# A minibinder for the strand and tail of a 2'-5' RNA ligase

How can a small protein satisfy polar backbone and greasy side chains at the same time? This site on a 2'-5' RNA ligase from Sphingomonadales presents both, in a strand rich in aromatic residues, a pair of helical leucines and a proline-rich tail. Any polar group that a binder covers needs a partner to replace the water it loses.

All structures and binding changes here are computed predictions, not experimental observations.

Target sequence: MRHANFYRYFLGVRPNPLLRQTLVRIAAHAGQKMDPDLFHLTLCVIAEAEERDPFLLPRVRAALADQELCAFRVALGRVRGGRKGALVRTRGRQDEIQFFYRLLLRLLATRGIEPKHRKSGLHPHITLGHDACTFEPFKMAFDWFPDELLLIESEVGRTRHNVIGRWPLLPPRQGLLPLDEPAPAWRLAS

Starting binder, 91 residues: MTDEEVERARENVVKQLANLQKSTLTELSKDDDVAVYRTSRGVVFVVRKTSVTDTTVTYKVTQTDPDGDQLIKIFVFDKNGNLLLYIHYAA

In silico complex, binder last:
């Protein structure tokens, strides 16, 4: 049988356990059934191939070597749904994650790694599922500080993510949260 | 987590609340699990320790504004007092 798997390699971050539990509740409210282990925020797609690429991880390791990467604030705020499923989008200004994204692009370029879809830029979000849904968009407020950058090998079409590389993100110095926006009307069931 | 680490996280909650309100907080009461604070404008915070693991501590804050409206704020810290997650919503 001549069947090639399609592989997508991306750098991203995953929710911590409490955020994951919260996202499960939001996803259920939006009628989504996606495996919570698949929840993630993609920073950049660095390769797509019909075959596994055994040299990608060493090149990424070389690009990130000797770098002290710091955590960044991910401010999530809008839950959106539609024919293509549901997602949580960022709220407000995203200077920290955009700075991290640009740094990441520069480091990857030192080893000849050019991310896919770079012209579109970074539009941070977490996909909750791919089942069509209808509901009024609503706001919520999470400020999340990821602790680990991941290189993920996605088996596209098989709904499988393999973590093949990990880099710790150093905690930021004690920063203060920005002033509160009005609290979202939606609340999570306890 | 040690009692010192958990207390540091509570102090960080108070710092965050003071910053979010642009006001100092007056401590009204404090016991092992719950501390109550108020601003000069009459905003009241009930700060409750709801979970401690080997590596994290969670504080749930019920904020009551002077008009009676309530907000929930949840803070999760690591052993070093770094904020890992902040959630807030109307009660």
């Amino acid at each position: 049988m001549r069947h090639a798997n399609f592989y997508r390699y991306f750098l991203g971050v995953r929710p911590n356990p409490l955020l994951r539990q919260t996202l499960v509740r939001i996803a259920a409210h939006a009628g989504q059934k996606m495996d919570p282990d698949l929840f993630h925020l993609t920073l950049c797609v660095i390769a797509e191939a019909e075959e596994r690429d055994p040299f990608l991880l060493p090149r990424v390791r070389a690009a990130l070597a000797d770098q002290e990467l710091c955590a960044f604030r991910v401010a999530l705020g809008r839950v959106r749904g539609g024919r293509k499923g549901a997602l949580v989008r960022t709220r407000g200004r995203q200077d920290e994650i955009q700075f991290f994204y640009r740094l990441l692009l520069r480091l990857l370029a030192t080893r000849g790694i050019e991310p896919k879809h770079r012209k579109s830029g970074l539009h941070p979000h977490i996909t909750l599922g791919h089942d069509a849904c209808t509901f009024e968009p609503f706001k919520m407020a999470f400020d999340w500080f990821p602790d680990e950058l991941l290189l993920i090998e996605s088996e596209v079409g098989r709904t499988r993510h393999n973590v093949i590389g990990r880099w710790p993100l150093l905690p930021p110095r004690q920063g203060l949260l920005p002033l509160d926006e009005p609290a979202p009307a939606w609340r999570l069931a306890s | 987590m040690t009692d010192e680490e958990v207390e540091r996280a509570r102090e960080n909650v108070v710092k965050q609340l003071a910053n979010l309100q642009k006001s100092t907080l007056t401590e009204l009461s404090k016991d092992d699990d719950v501390a109550v604070y108020r601003t000069s404008r009459g905003v009241v915070f009930v700060v409750r320790k709801t979970s401690v693991t080997d590596t994290t501590v969670t504080y749930k804050v019920t904020q009551t504004d002077p008009d009676g409206d309530q907000l929930i704020k949840i803070f999760v810290f690591d052993k070093n007092g770094n904020l890992l997650l902040y959630i807030h919503y109307a009660a």

Each trial makes one edit to the incumbent, the best design so far.

## Strand 6 and its approach

Trial 1. Binder I87, on strand 6, rests against the target's F142. What does I87T do?

Result: The variant ranks about level, so the incumbent stays. Threonine still meets F142 and hydrogen bonds to the backbone of target A141. The pose shifts: the binder gains contact with target L179, but its L20 and Y86 leave target L177 and its H88 loses a backbone bond to A141. Gains and losses may cancel.

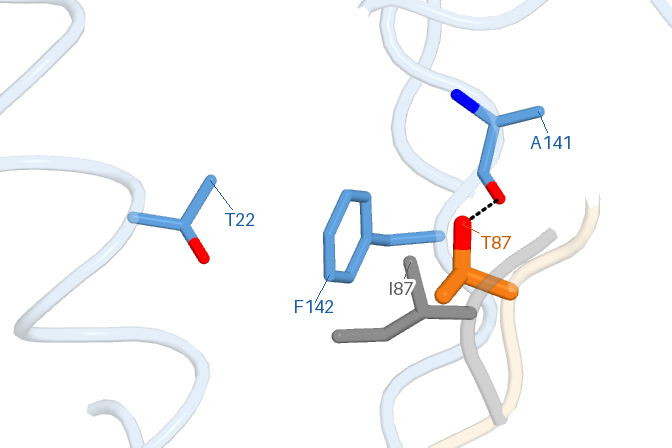
I87T beside target T22, A141 and F142, with the old side chain gray, the new one orange and target residues blue. Only one of the repeated predictions is pictured each time, with dashes for its possible hydrogen bonds; some don't hold up in repeat predictions, and the text doesn't count them.

Trial 2. In the loop before strand 6, binder L83 touches the target's F145 and L177. How does L83E fare?

Result: Predicted binding is far weaker, and the edit is dropped. No reliable pose emerges. The likely cause is a charge placed between hydrophobic side chains that offer no replacement for its water.

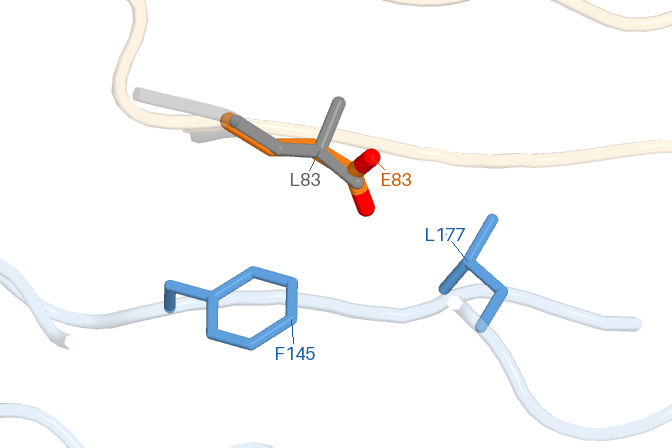
L83E laid onto the earlier design's pose, with target F145 and L177.

Trial 3. Binder L84 pairs its backbone with that of target F145. What follows from L84E?

Result: It scores far below the incumbent, and its placement is uncertain. Glutamate can make the same backbone bond, so that contact does not explain the loss. Leucine may help hold the binder's strand in position.

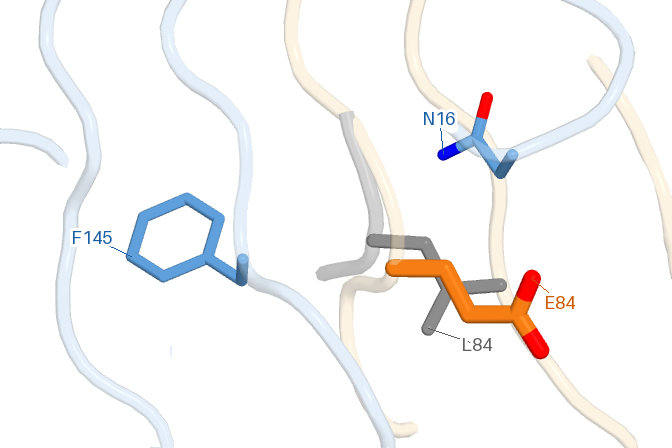
L84E with target N16 and F145.

Trial 4. Further along, binder Y89 only grazes the target's P184, W186 and L188. What is the effect of Y89N?

Result: Predicted affinity is lower, and leaves the incumbent in place. The variant has no dependable pose. Even light contact from a broad ring may help settle this nonpolar part of the tail, which a short amide would cover poorly.

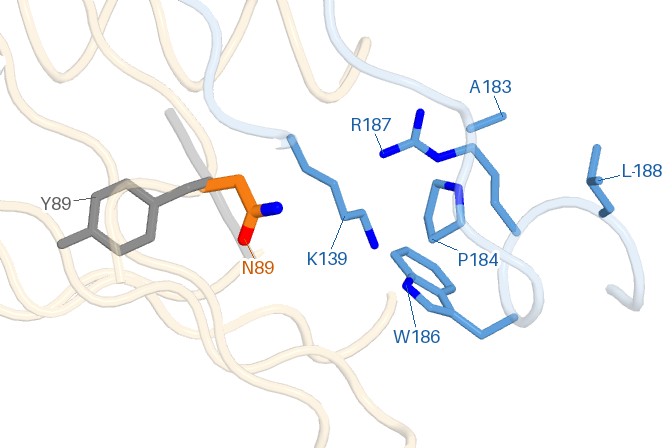
Y89N with target K139, A183, P184, W186, R187 and L188.

## Behind the interface

Trial 5. Binder D33 lies in a loop and has no lasting contact with the target. What happens with D33N?

Result: The variant ranks far higher and becomes the incumbent. Asparagine makes no steady contact either, so the interface offers no direct explanation. Removing a negative charge from a run of aspartates might ease repulsion within the binder.

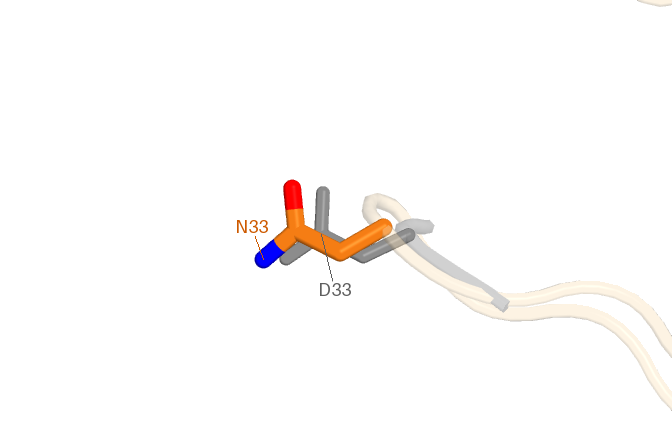
D33N, with no target residue near enough to draw.

Trial 6. Binder F77, on strand 5, also lacks a steady target contact. How does F77K compare?

Result: It is far inferior by the score and is discarded. The complex cannot be modelled with confidence. Phenylalanine may support the binder's own core, where a charged lysine would be costly, though the target contacts cannot show this.

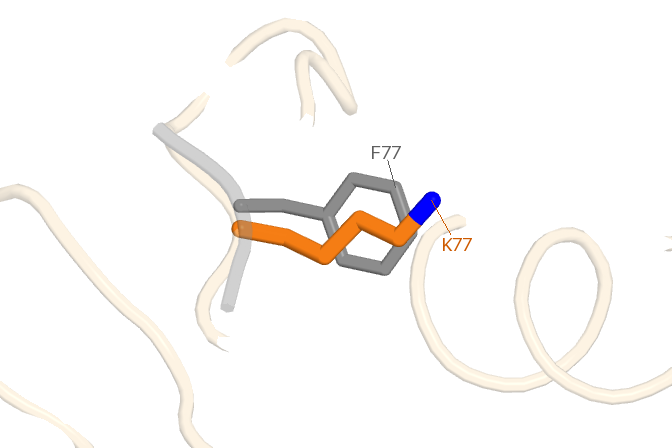
F77K, with no target residue within drawing range.

## Strand 5 beside the tail

Trial 7. In the incumbent, binder L71 just brushes the target's A183. What does L71Y bring?

Result: Predicted binding is weaker, so leucine stays. Tyrosine presses against A183, and binder A91 gains a backbone hydrogen bond to target R187. However, binder Y89 leaves target W186, and binder A90 loses its backbone bond to target P184. The ring seems to displace the tail.

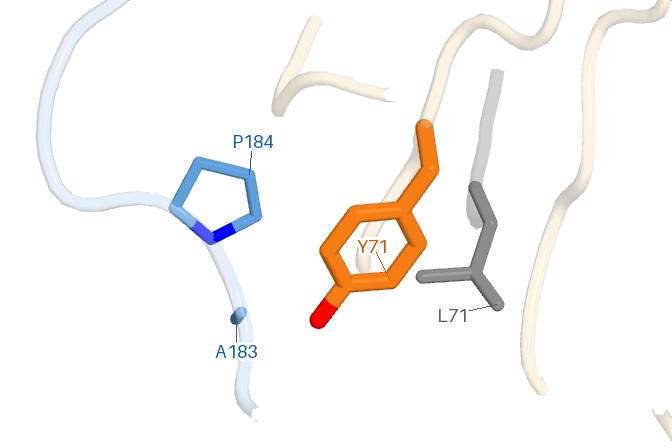
L71Y with target A183 and P184.

Trial 8. Starting again from binder L71 and its faint contact with target A183, what does L71F do?

Result: This variant scores below the incumbent. The ring meets target P184, and binder Y89 trades target W186 for L188. Binder A91 again bonds to target R187, while the bonds from binder A90 to target P184 and binder L84 to target N16 disappear. Both aromatics disturb the tail, implicating bulk more than tyrosine's hydroxyl.

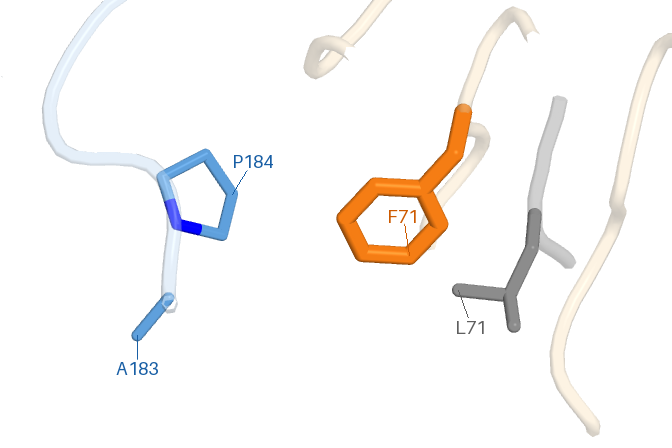
L71F with target A183 and P184.

Trial 9. With binder L71 still skimming target A183, how does L71T fare?

Result: Predicted affinity is higher, and L71T joins D33N in the incumbent. Threonine touches A183 just as lightly, so no new contact accounts for the gain. A compact side chain branched at its beta carbon suits a strand and may leave the tail room, consistent with both aromatic results.

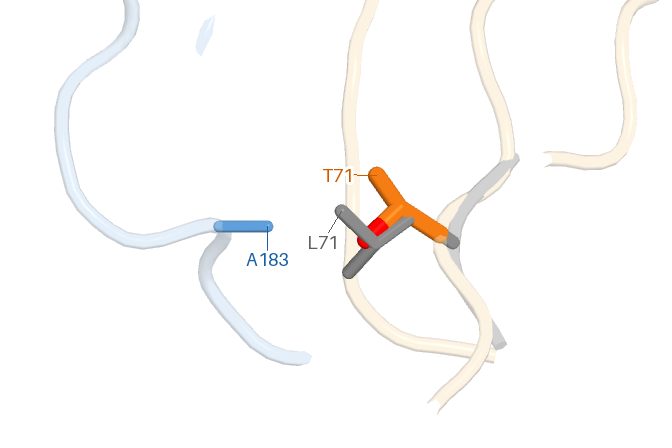
L71T with target A183.

## Between the target's strand and tail

Trial 10. Binder H88 pairs with the backbone of target A141, touches A141, D180 and A183, and hydrogen bonds to the backbone of target E181. What comes of H88S?

Result: The variant ranks far lower and is set aside. Serine keeps only the backbone pairing, and the pose moves. Binder Q16 loses its bond to target G175, binder N19 its bond to target L177, and binder L20 its contact with L177. Histidine probably braces the tail against the strand, across a gap that serine cannot span.

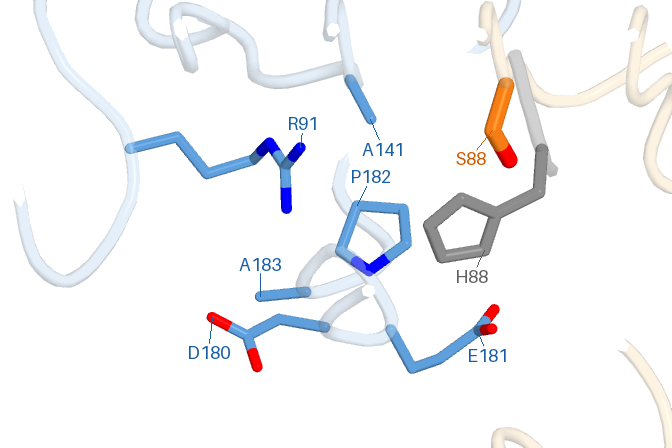
H88S with target R91, A141, D180, E181, P182 and A183.

## Helix 1 along the tail

Trial 11. Binder N19 lies against target L176 and hydrogen bonds to the backbone of target L177. What is the outcome of N19W?

Result: Predicted binding is far weaker, so asparagine remains. No trustworthy pose is found. Tryptophan offers more nonpolar surface, but it probably crowds the tail and cannot reproduce the small amide's bonding geometry.

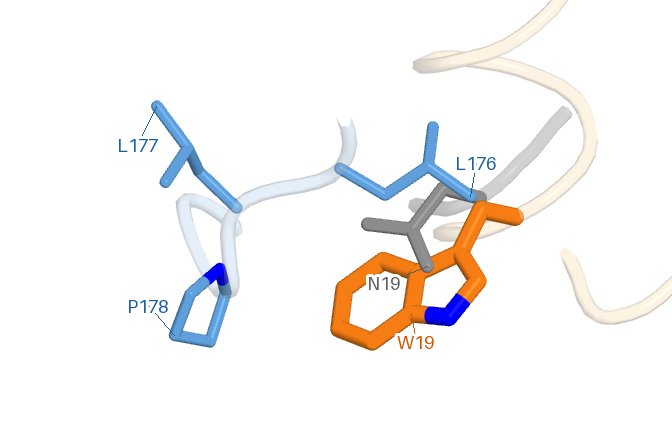
N19W with target L176, L177 and P178.

Trial 12. Binder Q16 hydrogen bonds to the backbone of target G175 and L177 while nestling against L176 and L177. How does Q16R perform?

Result: It scores far below the incumbent, with its position on the target unresolved. Glutamine's amide can both donate and accept hydrogen bonds, whereas arginine's longer, charged side chain only donates. That difference probably matters against exposed backbone.

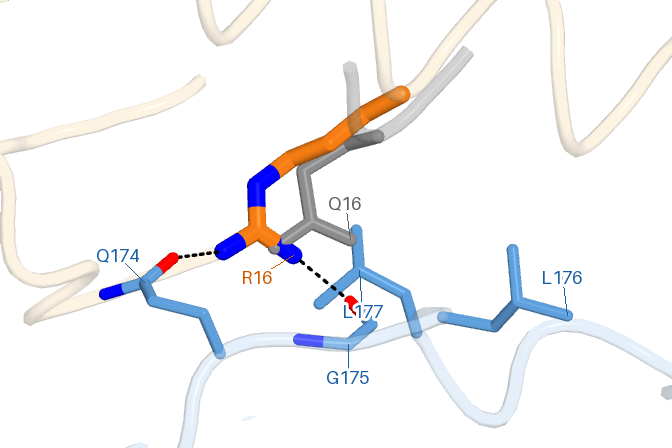
Q16R with target Q174, G175, L176 and L177.

Trial 13. On the same helix, binder V14 makes no persistent target contact. What does V14A change?

Result: The variant is superior by the score, and V14A is carried forward with D33N and L71T. Alanine also stays clear of the target. It favors helices more than valine does, so it may steady the helix bearing binder Q16, N19 and L20.

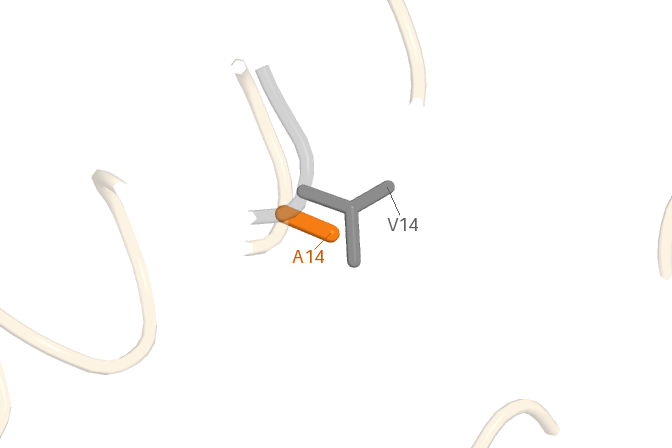
V14A, with no target residue close enough to show.

Trial 14. Binder L20 sits against the target's L177 and D180. What happens with L20I?

Result: Predicted affinity is lower, and leucine is retained. Isoleucine touches the same residues, and binder Y86 even gains a hydrogen bond to D180, so the contacts do not explain the decline. Beta branching, as in valine, may suit this helix less well.

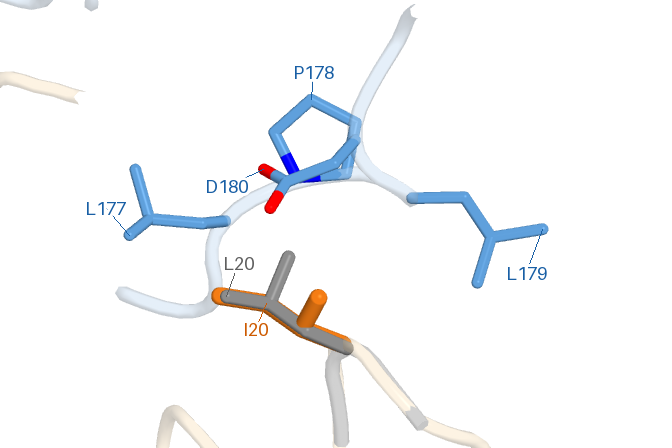
L20I with target L177, P178, L179 and D180.

## Along strand 6

Trial 15. Binder A90 touches target A183 and pairs its backbone with target P184. How does A90M compare?

Result: It ranks lower and is not kept. Methionine preserves those contacts and extends over target P184 and A185, while binder H88 gains contact with target E181. The added surface may not repay the cost of restraining a long, flexible side chain.

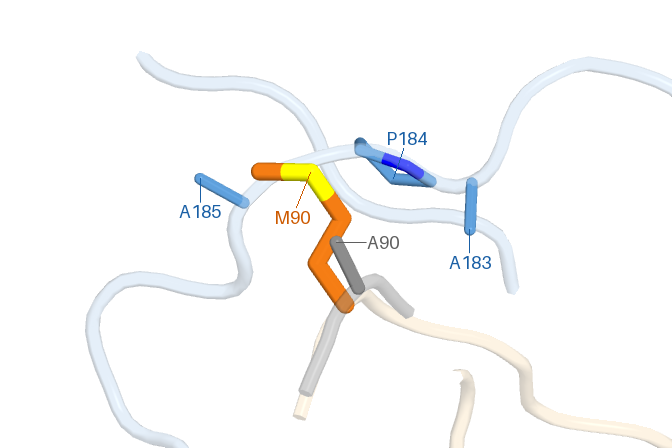
A90M with target A183, P184 and A185.

Trial 16. Binder L85 fits against the target's L18, L19 and W144. What does L85F do?

Result: Predicted binding is far weaker, and the incumbent stands. Phenylalanine keeps those neighbors and reaches target N16, and binder H88 picks up target E181. Yet binder Y89 loses target W186 and A189. The ring may overfill this hydrophobic pocket, with effects that travel along the strand.

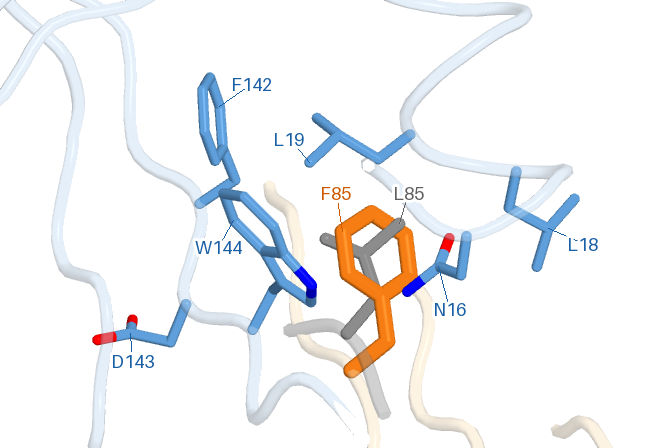
L85F with target N16, L18, L19, F142, D143 and W144.

## The finished design

The best design carries V14A, D33N and L71T. It ranks far higher than the start, and its interface is predicted with confidence.

Final sequence: MTDEEVERARENVAKQLANLQKSTLTELSKDDNVAVYRTSRGVVFVVRKTSVTDTTVTYKVTQTDPDGDQTIKIFVFDKNGNLLLYIHYAA

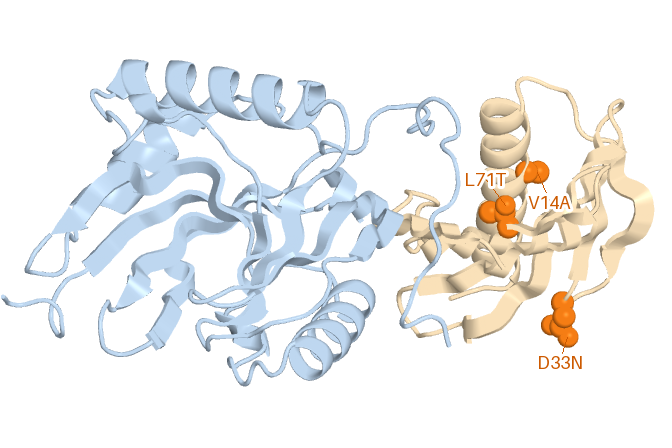
The final complex, with the target pale blue, the binder pale orange and side chains that differ from the start as orange spheres.

## What this target wants

The predictions favor a binder strand whose positions 84, 86 and 88 pair with the backbone of target F145, D143 and A141, and whose position 90 bonds to target P184. They favor leucine at binder positions 83, 84 and 85, histidine at 88, an aromatic ring at 89 and little bulk at 90. Binder position 87 accepts isoleucine or threonine against target F142.

Along the target's tail, the preferred binder has amides at 16 and 19 to bond with backbone, leucine at 20 and compact threonine at 71. Binder K73 forms a salt bridge with target D180, though no trial tests it. Away from the interface, alanine at 14, asparagine at 33 and phenylalanine at 77 are preferred.

The predictions argue against glutamate at binder positions 83 and 84, lysine at 77, arginine at 16, large rings at 19, 71 and 85, and small polar replacements at 88 and 89. Extra contact alone does not earn a higher rank here: the edits carried forward add no direct target contact and probably help through the binder's own shape or charge.